The starting design was an 81-residue minibinder that lay against its target, a DJ-1/PfpI domain-containing protein from Phytophthora, using a helix and a strand. All structures and outcomes described here were computationally predicted, and none was tested experimentally.

Target sequence: MSTVEGEPRAVMIPIADGTEEIEAIAVADVLTRGGMKVTLASVGRKLQNIVTMSQGTKVQGDIAIEACVDLSFDLIMCPGGPGAQHLHDSPELITMLQKQKHQGRYYGGICAAPAVVLLPHDLLDSGPATTYPTY

Starting binder sequence: MKKRTEVDVRKTRDGIDISITSDDDDEDDDLLVVILLALFKTVMLQDAPAYLAGPNGDEIKITAEVTDDGETVYRSTLIRR

Computed backbone of the complex, before any changes:
């Protein structure tokens, strides 16, 4: 991997009880292979940052979301699953996503997360596509 | 004229074909490419949509279609504001 570009790009993936394992881990796997530094941030004030994901897998996050509020990320990607509700309820995560939007940095969501996390906090610019004046 | 980056991902019997078309060739497209690869791989595994918001209010939505041949075609559109 080249080091000529300087510092590696930073990614945060918030995880919670009920997070869909594949959506968190496959994204982390591909982004790490692409040379990014991925941080799994636990949501829900979990002891030792351990979350029980939607299929029962226990995963220890690298850090608690409360400790991430002063960190900067090039991407914040929200996995889906029933755990998206815990992401929706995290004021720290929502504030960080609003910062991403304000600063023009990347953020997103998979499966349930766009509808559960992004839309209710005005983090999607558009509603349903069929009423758009794209013509 | 709007600038557009389009990423097409096609799962075939023998592999995955990825083609990237952009009319903006002076940006940090390598970050975007890696993000899109991660999202497409995950969408393919979950058969579920994904959304990415980028700089300047740009949006990318990733959707899936299965052809009559059983191949899955994924399409995204970057709309810059």
């Amino acid at each position: 991997m080249s080091t000529v570009e300087g510092e590696p790009r930073a990614v945060m993936i918030p995880i919670a009880d009920g997070t869909e394992e594949i959506e968190a881990i496959a994204v982390a796997d591909v982004l790490t292979r692409g040379g990014m530094k991925v941080t799994l941030a636990s949501v829900g004030r979990k002891l030792q940052n351990i979350v029980t994901m939607s299929q029962g897998t226990k995963v220890q996050g690298d850090i608690a979301i409360e400790a991430c509020v002063d960190l900067s990320f090039d991407l914040i990607m929200c996995p889906g699953g029933p755990g998206a509700q815990h992401l929706h309820d995290s004021p720290e995560l929502i504030t960080m996503l609003q910062k991403q939007k304000h600063q023009g940095r990347y953020y997103g969501g998979i499966c349930a997360a766009p509808a559960v996390v992004l839309l209710p906090h005005d983090l999607l610019d558009s509603g349903p596509a069929t009423t758009y004046p794209t013509y | 004229m709007k600038k557009r980056t389009e990423v097409d991902v096609r799962k075939t019997r023998d592999g995955i074909d990825i083609s990237i078309t952009s009319d903006d060739d002076d940006e940090d497209d390598d970050l975007l490419v890696v993000i899109l690869l991660a999202l497409f791989k995950t969408v393919m595994l979950q058969d579920a949509p994904a959304y990415l918001a980028g700089p300047n209010g740009d949006e990318i939505k990733i959707t899936a279609e299965v052809t009559d041949d059983g191949e899955t075609v994924y399409r995204s559109t970057l709309i810059r504001r």

The binder's first helix laid Leu31, Val34, Ile35, Ala38, Leu39 and Thr42 across a largely hydrophobic surface that included the target's Val27, Val30, Leu31, Met36, Leu75, Met77 and Ile110. The binder then ran alongside a target strand, with Pro49, Tyr51 and Ala53 making backbone hydrogen bonds to the target's Cys111, Gly109 and Tyr107, respectively. Both the helix and the strand leaned on the target's Tyr106. Each variant below carried one or more swaps in the binder and was compared with the template, the best design up to that point.

The first variant, L32F/P49M/Y51F, was predicted to impair binding severely. Leu32 had rested on the target's Tyr106, while Pro49 and Tyr51 had paired with the target's backbone. The variant could not be placed reliably on the target. Losing proline's rigidity, losing tyrosine's hydroxyl or adding bulk at position 32 could each have mattered.

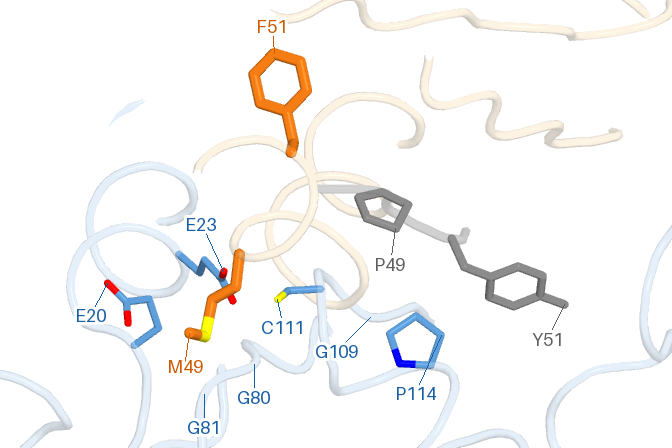
Y51F and P49M laid onto the earlier pose near the target's Gly109, Cys111 and Pro114, with old side chains in gray, new ones in orange and target residues in blue. Each close-up shows one of several predicted models, with close polar atoms joined by dashes; some don't hold up in repeat predictions, and the text doesn't count them.

For A48R/L52F/P55E, predicted affinity was lower. Ala48 had touched the target's Cys111, and Leu52 and Pro55 had both lain against its Tyr106. The swaps put charges at both ends of the pairing strand and a ring in its middle. With no dependable pose, their effects could not be separated.

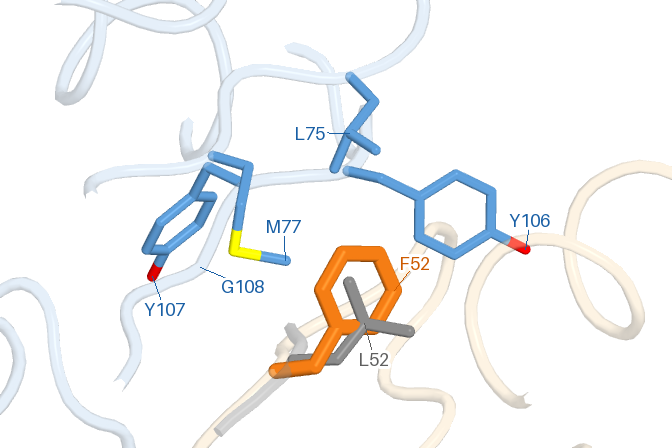
L52F beside the target's Leu75, Met77 and Tyr106.

A38I was expected to reduce affinity. The methyl group of Ala38 had nestled among the target's Val27, Val30 and Leu31. Isoleucine is also hydrophobic, but it is larger and branches close to the backbone, so it probably held the two helices apart, although its placement was uncertain.

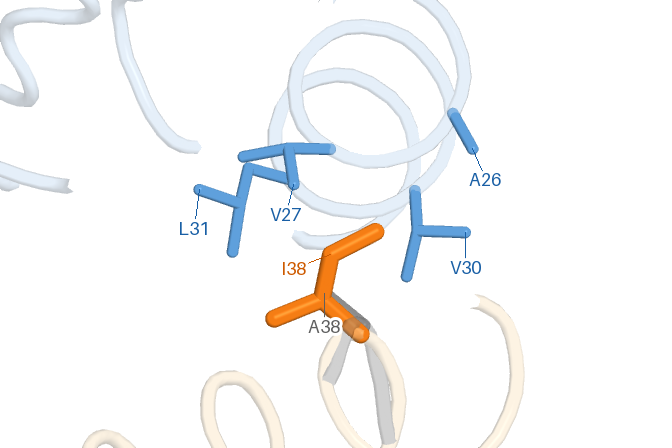
A38I among the target's Ala26, Val27, Val30 and Leu31.

D28E was predicted to improve binding, and it became the template. Asp28, near the start of the binder's helix, had formed a salt bridge with the target's Arg9, whereas the longer Glu28 merely grazed the target's Tyr106. These contacts did not account for the gain. Glutamate generally suits a helix better than aspartate, which may have contributed.

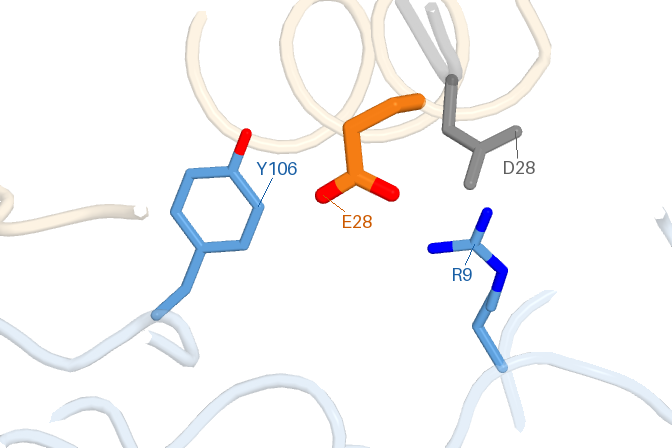
D28E near the target's Arg9 and Tyr106.

With A38E, predicted affinity was much lower, and no credible pose emerged. Glutamate would have brought both bulk and charge to the spot where alanine met the target's Val27, Val30 and Leu31. Together with the isoleucine result, this suggested a tight space, with an added cost for burying an unpaired charge.

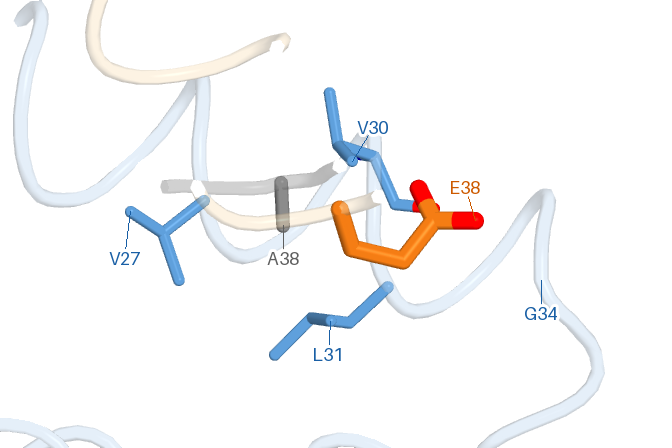
A38E facing the target's Val27, Val30, Leu31 and Gly34.

L45I left predicted affinity about the same, so the template stayed. Near the far end of the binder's helix, isoleucine met the target's Ile22 just as leucine had. Either shape apparently served, and the loss of a contact between the binder's Lys41 and the target's Val30 had no evident cost.

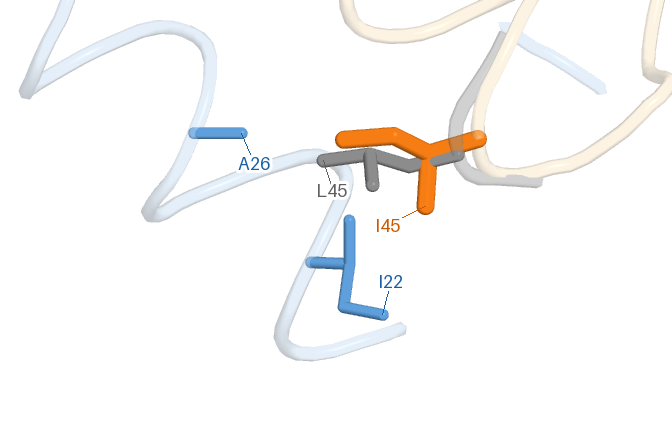
L45I next to the target's Ile22 and Ala26.

The variant E27Y/I35G/L39I was expected to reduce affinity sharply. The binder's Glu27 had only brushed the target's Arg9, but Ile35 had covered the target's Leu75 and Tyr106, and Leu39 its Met77 and Ile110. The variant had no reliable placement. Glycine removes a side chain and loosens a helix, making I35G a plausible but unproven cause.

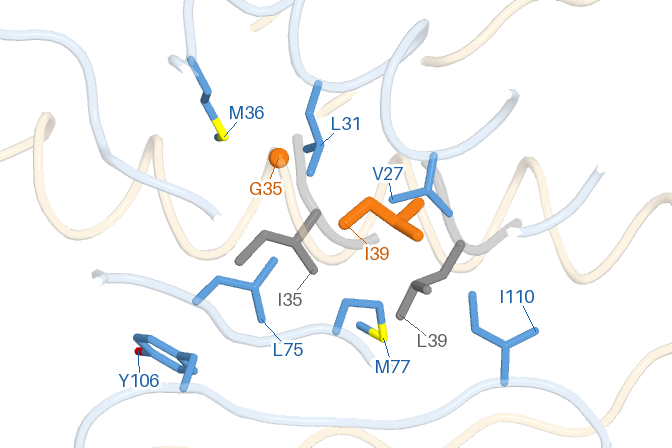
L39I and I35G over the target's Leu75, Met77, Tyr106 and Ile110.

Predicted affinity was also far lower for L45N/L52V/E59N, whose pose was unresolved. Leu45 and Leu52 had supplied hydrophobic contacts to the target's Ile22 and Tyr106, while Glu59 only skimmed the target's Leu124 and Asp125 in this template. Making one leucine polar and shortening the other could both have weakened the packing.

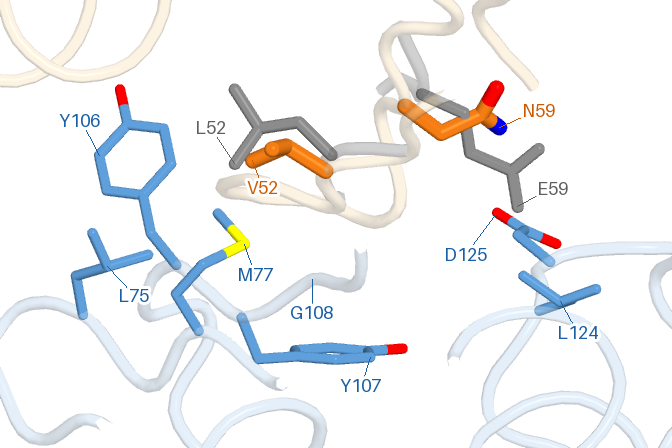
L52V and E59N, with the target's Met77, Tyr106, Leu124 and Asp125.

On its own, L52F was predicted to impair binding, so this swap needed no help from A48R or P55E to do harm. Leucine had fitted against the target's Tyr106, close to Leu75 and Met77. No trustworthy pose was found for phenylalanine, whose rigid ring may have fitted poorly beside the paired strands.

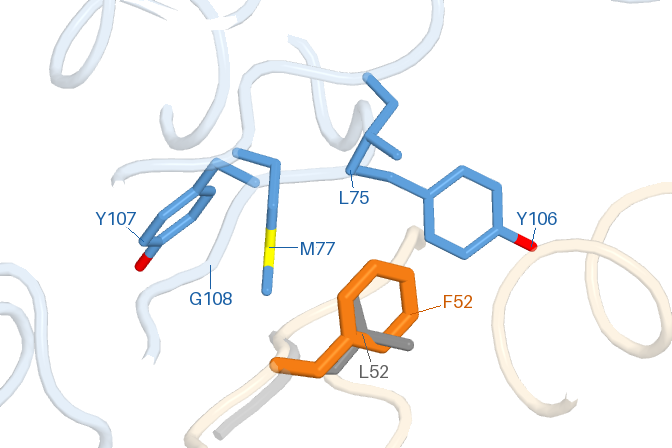
L52F near the target's Met77, Tyr106 and Gly108.

E59R was expected to make little difference to affinity and was not kept. In place of glutamate's glancing contact with the target's Leu124 and Asp125, arginine made a hydrogen bond to the backbone of Leu124, and the binder's Lys41 left the target's Val30. Reversing the charge near Asp125 might look attractive, but water competes for polar groups at an interface edge, which may have limited the benefit.

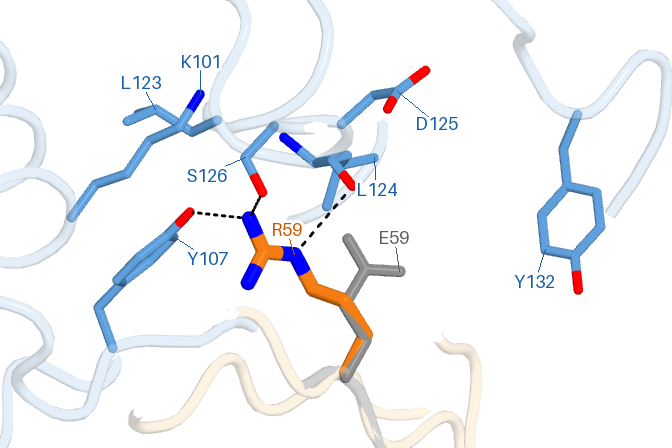
E59R near the target's Leu124, Asp125 and Ser126.

Predicted affinity was essentially unchanged by E28F, and the template stood. Glu28 had just reached the target's Tyr106, and phenylalanine made no lasting contact at all. A negative charge at this position therefore seemed dispensable.

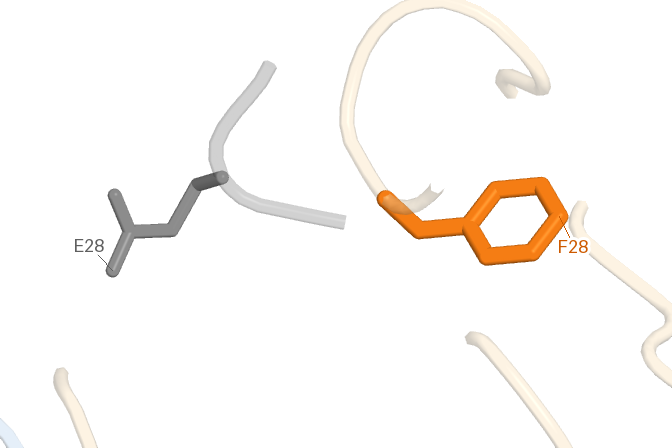
E28F with the old binder laid onto the new pose and no target residue close enough to be drawn.

E28L was likewise predicted to leave binding much as it was, and Glu28 was retained. Leucine found no stable partner on the target, though the binder's neighboring Asp29 gained a hydrogen bond to the target's Tyr106. Since glutamate, phenylalanine and leucine fared alike, the earlier gain may have come mainly from removing aspartate.

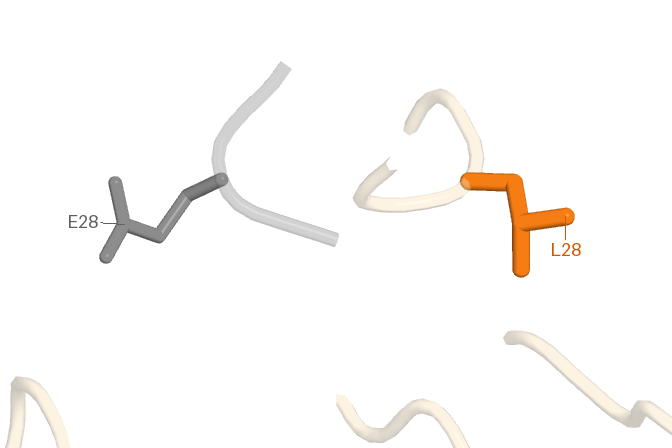
E28L with the old binder laid onto the new pose and no target residue within drawing range.

L52Q was predicted to impair binding greatly, and the variant could not be positioned with confidence. Glutamine is close to leucine in size, but it would have put a polar amide against the target's Tyr106 and the hydrophobic residues nearby. Taken with L52F, this implied that the site needed both a nonpolar side chain and a suitable shape.

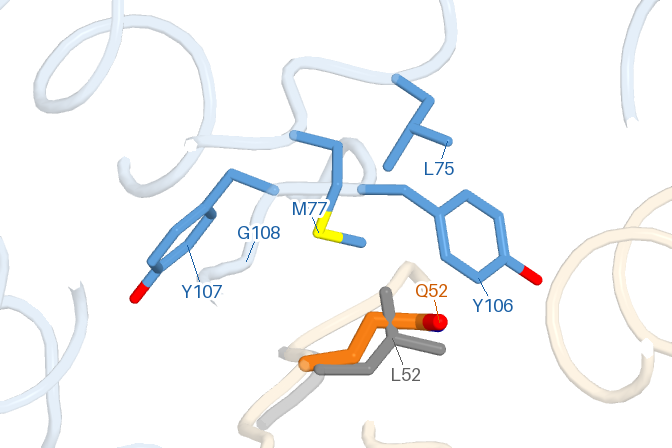
L52Q beside the target's Leu75, Met77 and Tyr106.

L31F was expected to enhance affinity and was carried forward. The binder's Leu31 had packed against the target's Arg9, Met36 and Tyr106. Phenylalanine kept these partners and also reached the target's Asp74, although the binder's Lys41 lost touch with the target's Val30. This end of the helix seemed to have room for a broad ring, which can lie well against arginine, methionine and tyrosine side chains.

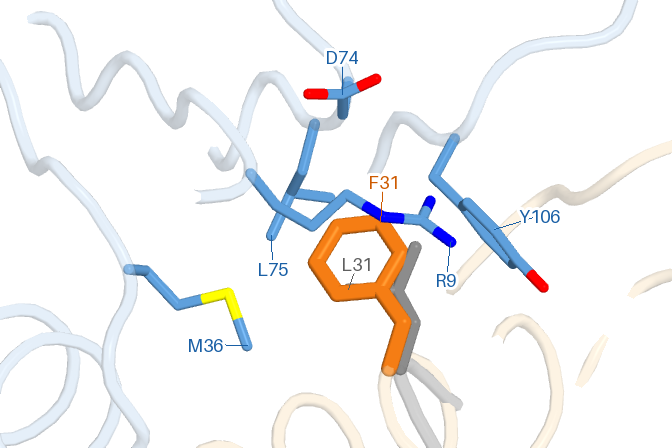
L31F among the target's Arg9, Met36, Asp74 and Tyr106.

For V43L/A53V/G54L, predicted affinity was higher, and all three swaps entered the template. Position 43 had no persistent target contact before or after. Val53 kept alanine's backbone hydrogen bond and packing with the target's Tyr107, while Leu54 packed against the target's Tyr106, which glycine had scarcely reached. Valine and leucine also suit a strand better than the residues they replaced, though no single swap could be credited.

The binder's helix and the loop after it adjusted too. Lys41, Gln46 and Ala48 gained contacts with the target's Val30, Glu20 and Glu23, respectively. Leu32 left the target's Tyr106, Thr42 left its Ile110, and Gln46 lost its hydrogen bond to Glu23.

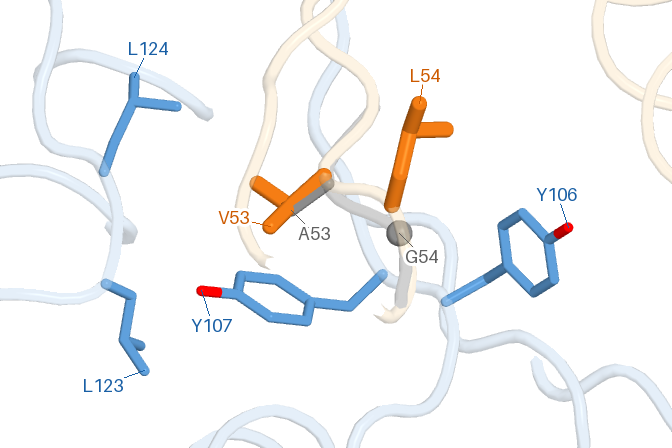
A53V and G54L beside the target's Tyr106, Tyr107, Leu123 and Leu124.

L37H was predicted to have no appreciable effect on binding and was set aside. On the flank of the binder's helix, histidine packed against the target's Val30, which leucine had only brushed. The binder's Glu27 also came near the target's Glu5, and that repulsion may have offset any benefit.

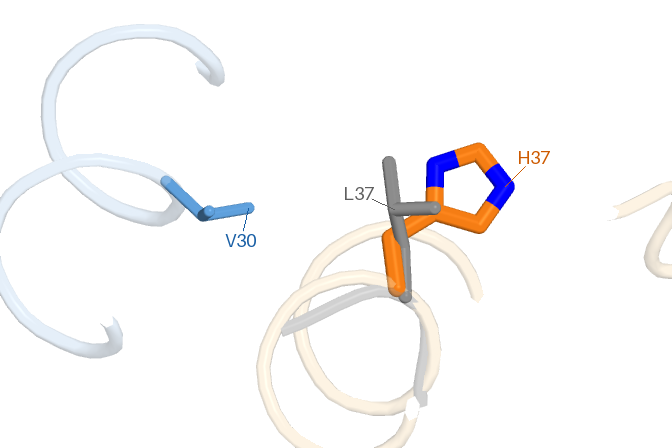
L37H next to the target's Val30.

With I35S/L37I/A38E, predicted affinity was far lower and the pose was unreliable. Serine replaced the binder's hydrophobic cover over the target's Leu75 and Tyr106, position 37 had made little contact, and glutamate again took alanine's place against the target's helix. A38E had been very damaging alone, so it could have explained the result without the other swaps.

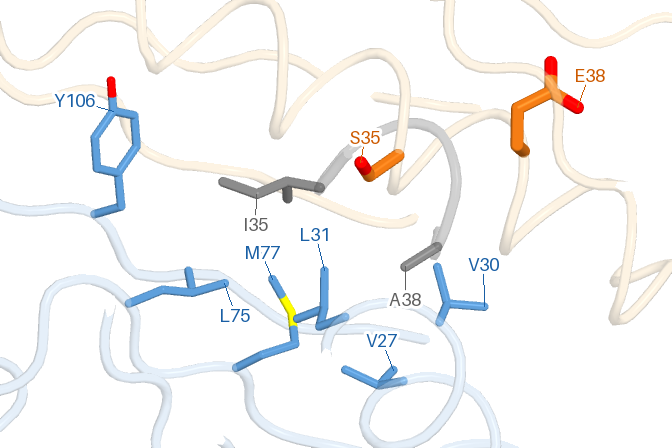
I35S and A38E facing the target's Val27, Val30, Leu31, Leu75 and Tyr106.

I62M was expected to enhance affinity, and it was adopted. Neither isoleucine nor methionine at this position, in the binder's fourth strand, made a sustained target contact. Elsewhere, the binder's Gln46, Ala48 and Glu59 gained packing on the target's Glu23, Cys111 and Ser126, respectively, while Lys41 left Val30 and Ala48 left Glu23. Any benefit was presumably indirect, perhaps through the binder's own packing.

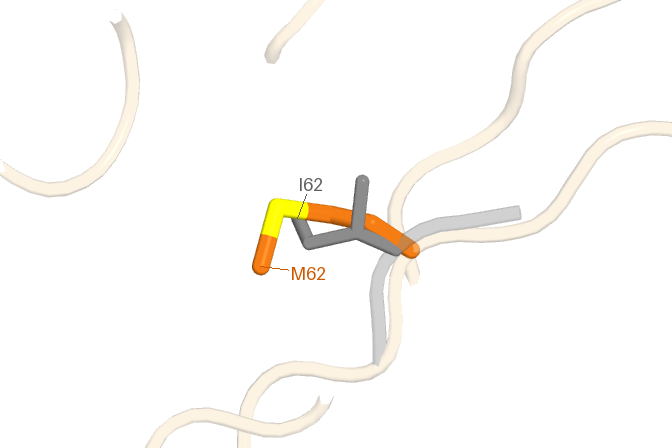
I62M, with no target residue near enough to be drawn.

This last template was the best design overall, carrying D28E/L31F/V43L/A53V/G54L/I62M. Its predicted affinity was much higher than that of the starting design, and its interface was modelled with confidence. In this model the binder's Glu28 formed a salt bridge with the target's Arg9 and a hydrogen bond to its Tyr106, although the earlier swaps had suggested that this position was tolerant.

Final binder sequence: MKKRTEVDVRKTRDGIDISITSDDDDEEDDFLVVILLALFKTLMLQDAPAYLVLPNGDEIKMTAEVTDDGETVYRSTLIRR

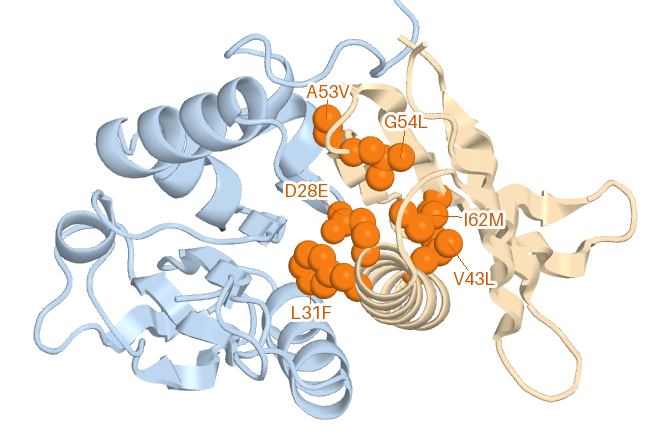
The whole final complex, with the target in pale blue, the binder in pale orange and side chains that differ from the start as orange spheres.

The predictions favored a binder that covered the target's hydrophobic surface with a helix while pairing with the backbone of its Tyr107, Gly109 and Cys111. On the binder's helix, they favored an aromatic ring at position 31, a small alanine at 38 and either leucine or isoleucine at 45. Val34, Ile35 and Leu39 supplied further hydrophobic packing, though none was tested alone. Along the pairing segment, the preferred design kept Pro49, Tyr51 and Leu52 and gained Val53 and Leu54 as part of a joint change, leaving the target's Tyr106 well covered. Away from the interface, methionine was preferred to isoleucine at 62.

The changes to avoid, according to the predictions, were bulk or charge at binder position 38 and phenylalanine or glutamine at 52. Variants with glycine or serine at 35 also fared badly, though always alongside other swaps. Positions 37 and 59 accepted the single swaps tried, as did 28 once aspartate was gone, and an extra contact at these edges did not by itself raise predicted affinity.